# Designing a Small Helical Binder for Kinesin Light Chain

How can a small protein grip a surface on which oily side chains lie among charged ones? It must cover the nonpolar patches while supplying partners for the polar groups it takes out of water. The target here is a kinesin light chain from Rotaria, possibly a single domain, and the binder has 78 residues.

Target sequence: MGDYSKALEFYEKDLEITKKALPSNHPELAISYNNIGQVYNSMGDYSKALEFYEQAHKIKEKALPSNHRELAISYNNIGQVYSDMGDYSKALEFYEQAHKIKEKAGLPS

Starting binder: MEERIREVFEEVKDEPYGEIAFHHYKGIVEQARENGFSLKEELEESLEALEEIEPSEETKPFIEARKEVIRAALEELN

In silico complex, binder last:
């Protein structure tokens, strides 16, 4: 679905209910934040995209081992925002973090 | 895979919270594909995390809708 406002409507409702239903450190809440961040990045609102992606990252760091694949996804997402902003030095830092996790996880085959 | 996701959507779209739950997990499917991760493993972890929560009466329909979406998706993967 390419309609950003409709996608954002669903994800904001998802976040609202998820916050009520689950602990603040629950992995499902990280999914909610990540989805919203992705929509904002597609819209070009990089400040909001980073805000939500960083919230998702904080939850994953607390809930998961440091080499967990979900942290690689988180680093890639943040790196993509910096790349879209034109901060390629910062983007590379985050992409390298994701790569290190993928290497430790044995990816690719 | 996208056809399987669409089939899950058709099963749940008419339920309370079904459409929201579908969109919630659609992002994971896309990211697992982009990063080469097992979709089955991602969905099983999400299901386990949800099963560890004891929902209130107010939030129970939301939690169950998420579990139903995950179970339907896992069934389609097998």
């Amino acid at each position: 679905m390419g309609d950003y406002s409709k996608a954002l409507e669903f994800y904001e409702k998802d976040l609202e209910i998820t916050k009520k239903a689950l602990p603040s450190n629950h992995p499902e809440l990280a999914i909610s934040y990540n989805n919203i961040g992705q929509v904002y990045n597609s819209m070009g609102d990089y400040s909001k995209a980073l805000e939500f992606y960083e919230q998702a990252h904080k939850i994953k760091e607390k809930a998961l081992p440091s080499n967990h694949r979900e942290l690689a996804i988180s680093y890639n997402n943040i790196g993509q925002v910096y790349s879209d902003m034109g901060d390629y030095s910062k983007a590379l830092e985050f992409y390298e973090q994701a790569h290190k996790i993928k290497e430790k996880a044995g990816l690719p085959s | 895979m996208e056809e399987r996701i669409r089939e899950v959507f058709e099963e749940v779209k008419d339920e309370p919270y079904g459409e929201i739950a579908f969109h919630h997990y659609k992002g994971i499917v896309e990211q697992a594909r982009e990063n080469g991760f097992s979709l089955k493993e991602e969905l099983e972890e999400s299901l386990e995390a949800l099963e560890e929560i004891e929902p209130s009466e107010e939030t129970k329909p939301f939690i169950e809708a998420r579990k139903e979406v995950i179970r339907a998706a896992l069934e389609e993967l097998n």

All structures and binding effects are computed rather than measured, and could be wrong. Each variant is compared with the baseline, the best design so far, and its substitutions are carried forward only if it improves on that baseline. Substitutions always refer to the binder.

## Helix 2 and the surrounding contacts

There is reason to expect that Ile20→Val/Phe37→Trp weakens binding. Valine keeps isoleucine's contacts with target Lys13 and Asp14. In the loop after helix 2, tryptophan retains phenylalanine's packing against target Arg69, Ile73 and Leu107 and adds Ala72 and Lys102. These contacts do not explain the loss.

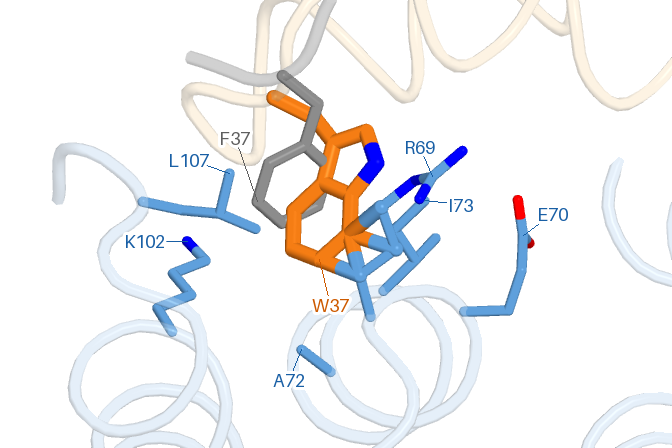
Phe37→Trp near target Arg69, Ile73 and Leu107, with the old side chain gray, the new one orange and target residues blue. Throughout, dashed lines are the polar contacts of just the one model drawn; only those that persist from model to model count as bonds in the text.

Under Ile20→Val/Leu50→Asp, the interface is predicted to weaken. Valine again holds its place, now also touching target Phe10. On helix 3, Leu50 packs against target Glu28, whereas aspartate brings a negative charge beside that acid. Repulsion is a plausible cause.

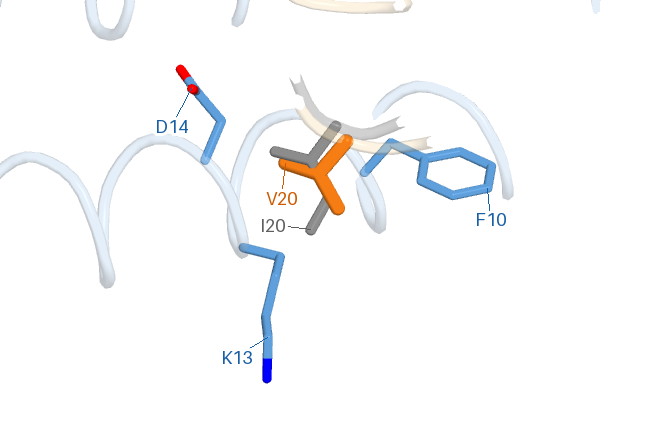
Ile20→Val beside target Phe10, Lys13 and Asp14.

With Glu19→Met/His24→Tyr/Gly27→Ser/Thr59→Asn, the binder is expected to hold the target far less firmly. In the baseline, Glu19 lies against target Phe10, His24 hydrogen-bonds to target Asp14 and Glu28, Gly27 grazes target Asn35, and Thr59 rests on target Lys20 and Ala21. The variant has no reliably modelled binding arrangement, so the fault cannot be located.

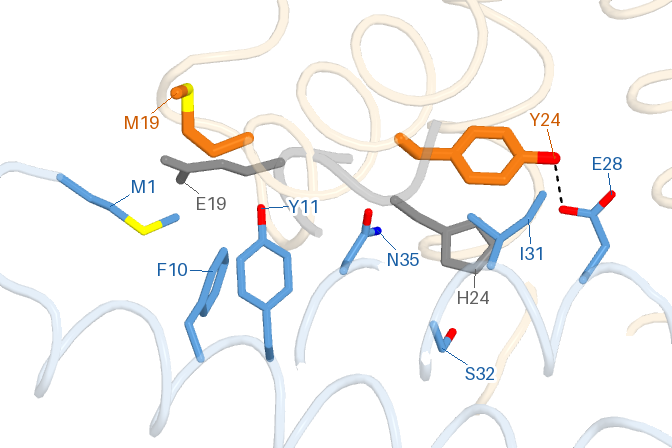
His24→Tyr and Glu19→Met, with target Phe10, Tyr11, Glu28 and Ile31.

## Charged and aromatic side chains along helices 2 to 4

The Gln31→Glu/Glu42→Arg/Glu45→Arg/Ala49→Met variant is predicted to bind about as well as the baseline. Positions 42 and 45 give up salt bridges to target Arg69, but Arg42 pairs with target Glu70, and Met49 covers target His26 and Pro27. Glu31 gains a salt bridge to target Lys60 while approaching the like charge of Glu70. Gains and losses may cancel.

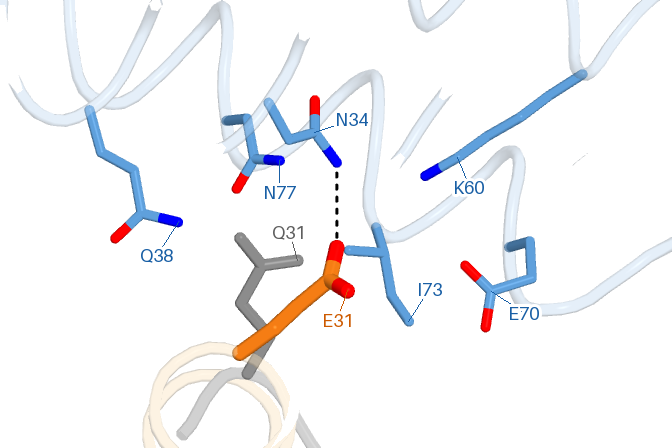
Gln31→Glu among target Asn34, Gln38, Lys60 and Glu70.

Engineered into the baseline, Glu42→Gln/Phe62→Leu preserves predicted binding. Neutral glutamine still lies against target Arg69, losing both the salt bridge and the repulsion from target Glu70, perhaps an even trade. On helix 4, leucine keeps phenylalanine's contact with target Ile17 and touches Asp14 instead of Thr18.

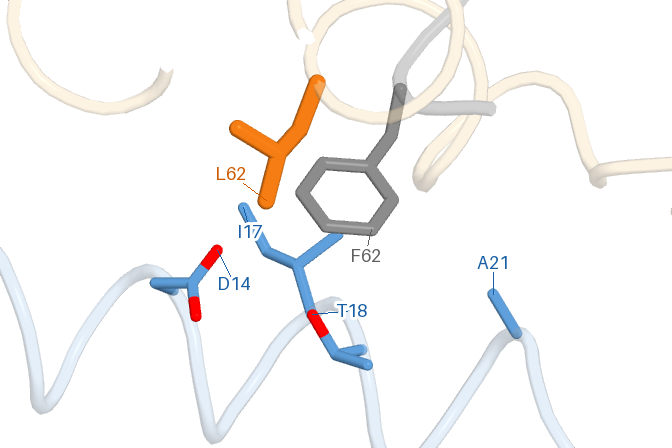
Phe62→Leu beside target Asp14, Ile17 and Thr18.

There is reason to expect that His23→Tyr/Glu45→Asp strengthens binding. Like histidine, tyrosine packs against target Phe10 and Tyr11 and keeps a backbone-mediated hydrogen bond with Tyr11. Its larger ring may cover this aromatic patch better. Asp45 retains the salt bridge to target Arg69 but loses the hydrogen bond to His68. Neither substitution is tested alone, and both enter the baseline.

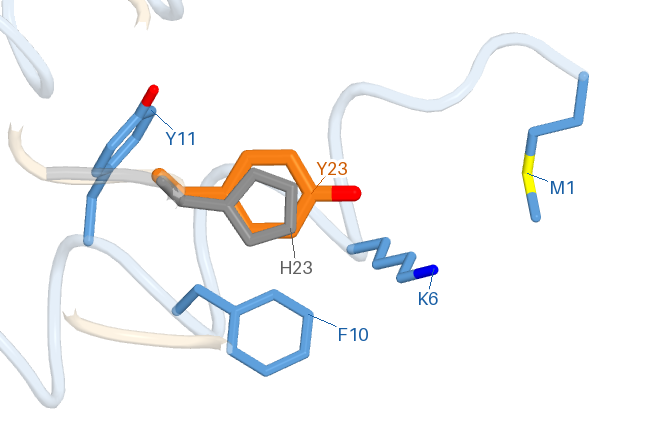
His23→Tyr against target Phe10 and Tyr11.

Under Asn35→Tyr/Ser46→Arg/Ala49→Leu/Arg66→Tyr, the modelled interface becomes weaker. Arg46 forms salt bridges with target Glu28 and Glu70, and Leu49 covers target His26 and Pro27. However, Tyr35 loses asparagine's hydrogen bond to target Lys102, and Tyr66 cannot replace arginine's salt bridges to target Asp14 and Glu28. Removing the positive partner shared by these acids may outweigh the gains.

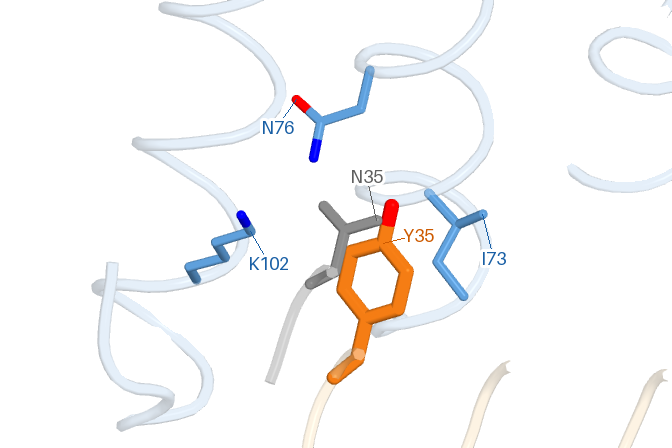
Asn35→Tyr near target Ile73, Asn76 and Lys102.

With Tyr17→Phe/Tyr25→Arg, the binder is expected to hold the target about as firmly. Phenylalanine packs against target Ile17 without needing the hydroxyl. Arg25 abandons tyrosine's packing and hydrogen bond with target Glu28 and finds no lasting partner, suggesting that those contacts are dispensable.

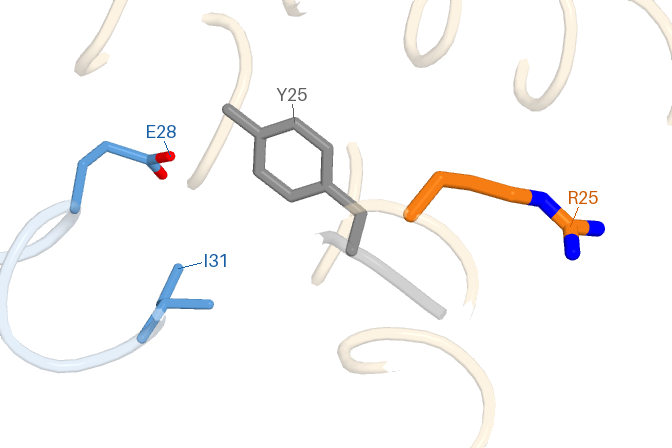
Tyr25→Arg near target Glu28 and Ile31.

The Gln31→Tyr variant is predicted to bind worse. From helix 2, glutamine hydrogen-bonds to target Asn34, Gln38 and Asn77. Tyrosine still packs against target Ile73 but exchanges that network for a bond to Glu70, and binder Asn35 loses hold of target Lys102. An amide both donates and accepts hydrogen bonds, which probably suits this cluster of amides better than a bulky ring does.

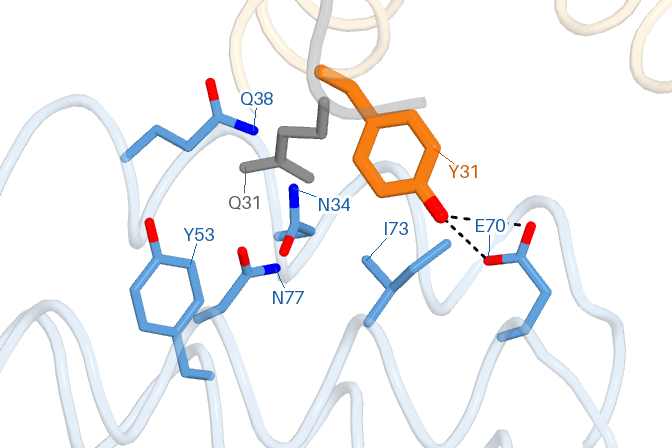
Gln31→Tyr among target Asn34, Gln38, Glu70, Ile73 and Asn77.

## The aromatic patch and the interface rim

Engineered into the baseline, Ile20→Val/Thr59→Trp leaves predicted binding about the same. Valine loses contact with target Phe10, while tryptophan on helix 4 adds target Ile17 to threonine's contacts with Lys20 and Ala21. The extra packing may offset a small cost of valine, or both changes may be neutral.

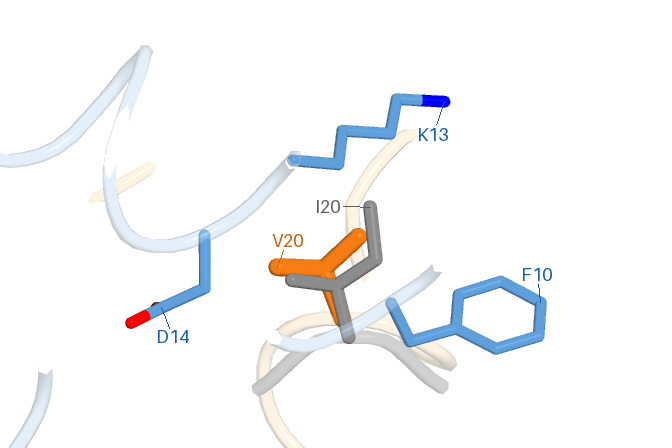
Ile20→Val with target Phe10, Lys13 and Asp14.

There is reason to expect that Tyr23→Ser/Glu51→Asp weakens binding. Position 51 has no persistent target contact in either form. Serine still touches target Tyr11 but loses the backbone-mediated bond to it and the packing against Phe10, while neighboring binder His24 releases target Asp14. Removing the ring is the likelier cause.

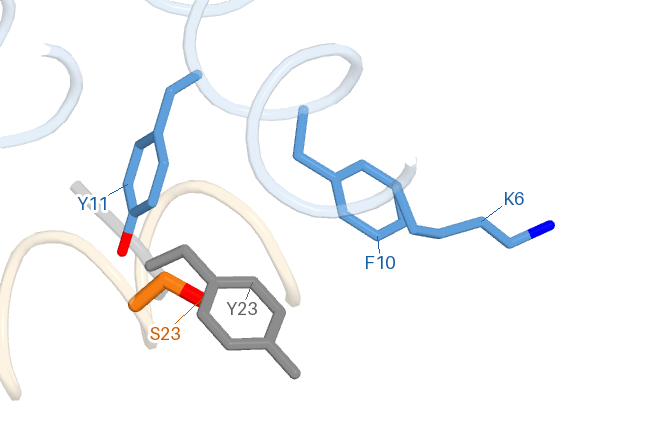
Tyr23→Ser beside target Lys6, Phe10 and Tyr11.

Under Glu34→Asn, the interface is predicted to strengthen. Glutamate makes no lasting target contact, and asparagine only brushes target Gln38. Elsewhere on helix 2, the Gly27 backbone gains hydrogen bonds to target Tyr11 and Gln38 and Tyr23 reaches target Ala7, although His24 loses some contacts. The benefit may be indirect, through a resettling of the helix. Asn34 joins the baseline.

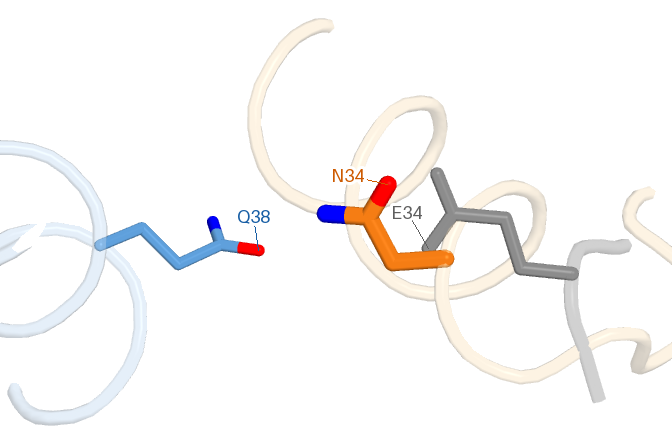
Glu34→Asn near target Gln38.

## Helix 3 and the neighboring polar sites

With Glu42→Leu/Ala49→Trp, the binder is expected to hold the target more firmly. Leucine gives up the salt bridge to target Arg69 but packs against Arg69 and Ile73 and removes a negative charge near Glu70. Where alanine scarcely reaches the target, tryptophan spreads across its Pro27, Ile31, Leu64, His68 and Glu70. Burying more nonpolar surface probably helps, though the two contributions cannot be separated. Both are carried forward.

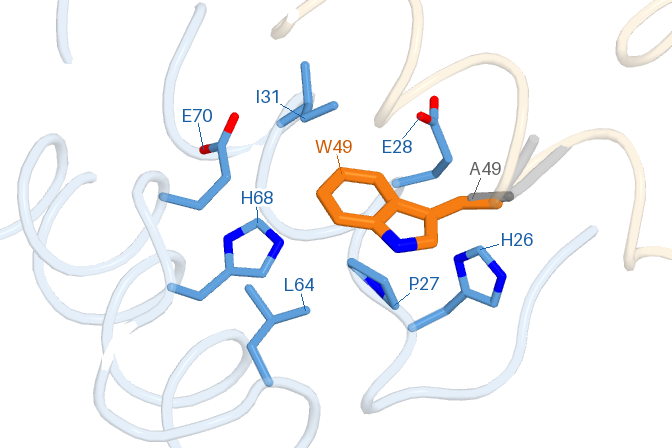
Ala49→Trp among target Pro27, Ile31, Leu64, His68 and Glu70.

The Tyr17→Leu/Glu30→Lys/Gln31→Arg/Phe62→Leu variant is predicted to bind worse. Both leucines make less contact than the rings they replace around target Ile17. Lys30 gains a hydrogen bond to target Ser42, while Arg31 trades glutamine's bonds to target Gln38 and Asn77 for a salt bridge with Glu70. This resembles Gln31→Tyr, but Glu31 was tolerated in another combination, so blame remains uncertain.

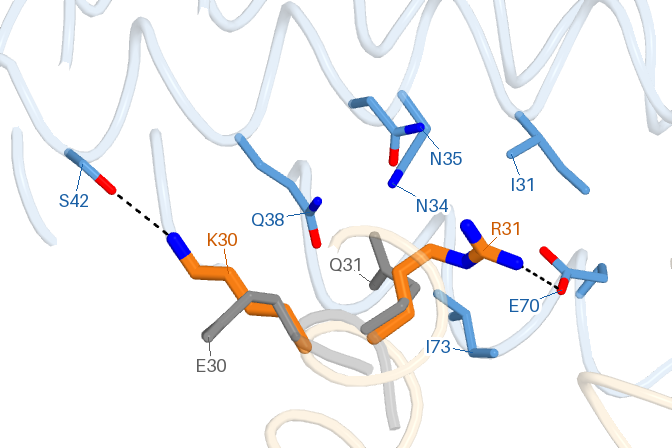
Gln31→Arg and Glu30→Lys near target Gln38, Ser42, Glu70 and Ile73.

Engineered into the baseline, Glu19→Asp/Gly27→Glu/Asn35→Thr/Ser46→Met loosens predicted binding. Position 19 loses its salt bridge to target Lys6. Hydrogen bonds also disappear from position 27 to target Tyr11 and Gln38, from 35 to target Asn76 and Asn77, and from 46 to target Glu28. New contacts, including packing of Glu27 and Met46 against target Ile31, apparently fail to compensate.

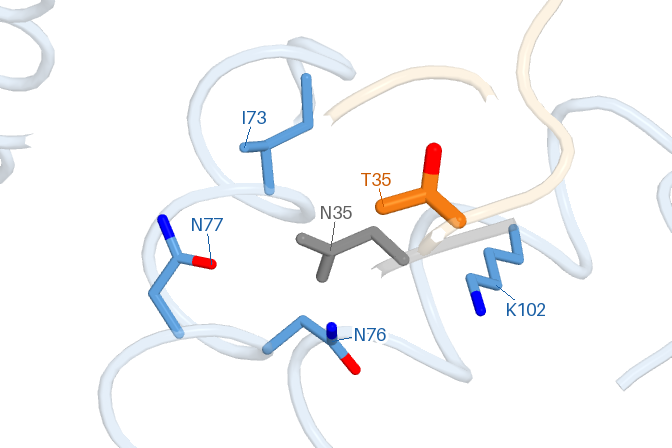
Asn35→Thr beside target Ile73, Asn76, Asn77 and Lys102.

## The loops and the faces of helices 2 and 4

There is reason to expect that Phe37→Trp/Ile53→Leu weakens binding. Leu53 keeps isoleucine's contacts with target Leu22 and His26. Tryptophan retains target Ile73 but loses phenylalanine's packing against Arg69, Lys102 and Leu107. Both variants containing Trp37 fare worse despite different contacts, suggesting that the larger ring fits awkwardly.

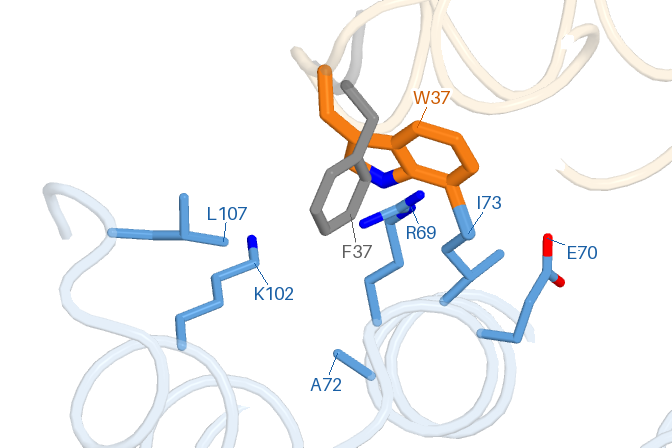
Phe37→Trp with target Arg69, Ile73, Lys102 and Leu107.

Under Arg4→Lys/His24→Tyr/Lys26→Leu/Glu30→Arg, the modelled interface becomes stronger. Position 4 stays clear of the target, and 26 only grazes target Tyr11. Tyr24 keeps histidine's hydrogen bond to target Glu28 and contact with Ile31, and adds packing against Glu28. Arg30 hydrogen-bonds to target Tyr11, which glutamate did not. Either gain could matter, and all four substitutions are retained. Tyr24 is evidently acceptable here, despite its presence in the earlier variant that lost so much predicted binding.

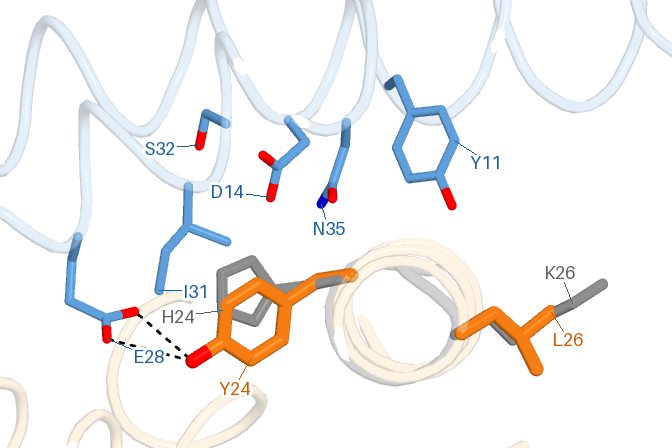
His24→Tyr and Lys26→Leu near target Tyr11, Glu28 and Ile31.

With Phe9→Tyr/Glu11→Arg/Glu15→Leu/Phe62→Ala, the binder is expected to hold the target more firmly. The first three positions, in helix 1 and the following loop, make no sustained target contact. Alanine keeps target Ile17 but gives up Asp14 and Thr18. Meanwhile, binder Ile20 reaches target Ile17, and Trp49 gains a backbone-mediated bond with target His26. The contacts offer no clear explanation, and changes within the binder may contribute. All four substitutions are kept.

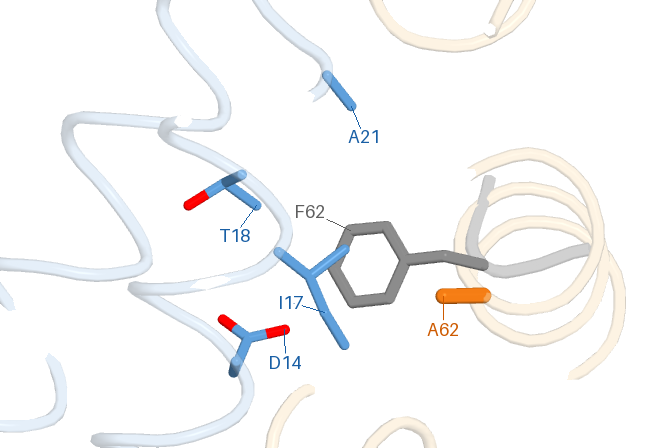
Phe62→Ala beside target Asp14, Ile17 and Thr18.

## The complete interface

This last variant is the best overall, with a confidently modelled interface and far better predicted binding than the starting design.

Final binder: MEEKIREVYERVKDLPYGEIAFYYYLGIVRQARNNGFSLKELLEDSLEWLEEIEPSEETKPAIEARKEVIRAALEELN

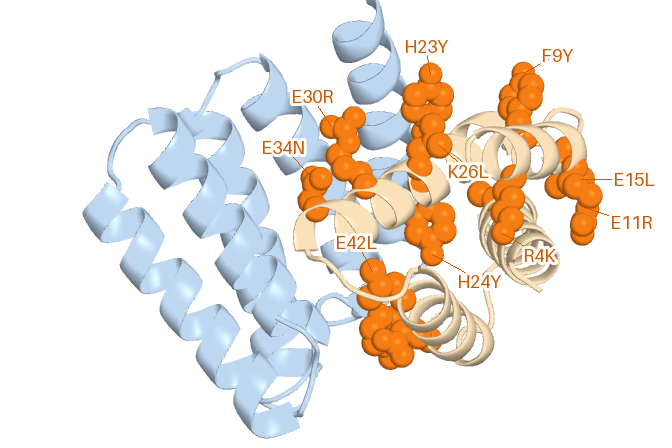
The final complex, with the target pale blue, the binder pale orange and side chains that differ from the start as orange spheres.

The predictions favor nonpolar cover at several sites. Binder Tyr23 lies over target Phe10 and Tyr11, with Ile20 alongside, and Tyr24 meets target Glu28 and Ile31. Binder Phe37 and Leu42 pack against target Arg69 and Ile73, while Trp49 spans target Pro27, Leu64 and His68. Bulk is not favored everywhere: alanine suffices at binder position 62, and tryptophan at 37 appears only in variants predicted to be weaker.

Between these patches, the predictions favor matched polar partners: amides at binder positions 31 and 35 facing target Gln38, Asn76 and Asn77, an acid at 45 for target Arg69, and arginine at 66 for target Asp14 and Glu28. They also prefer asparagine to glutamate at 34. The clearest substitution to avoid is tyrosine at 31. Evidence from combined substitutions also argues against placing an acid at 50 beside target Glu28, removing the ring at 23 or the charge at 66, and replacing Gly27.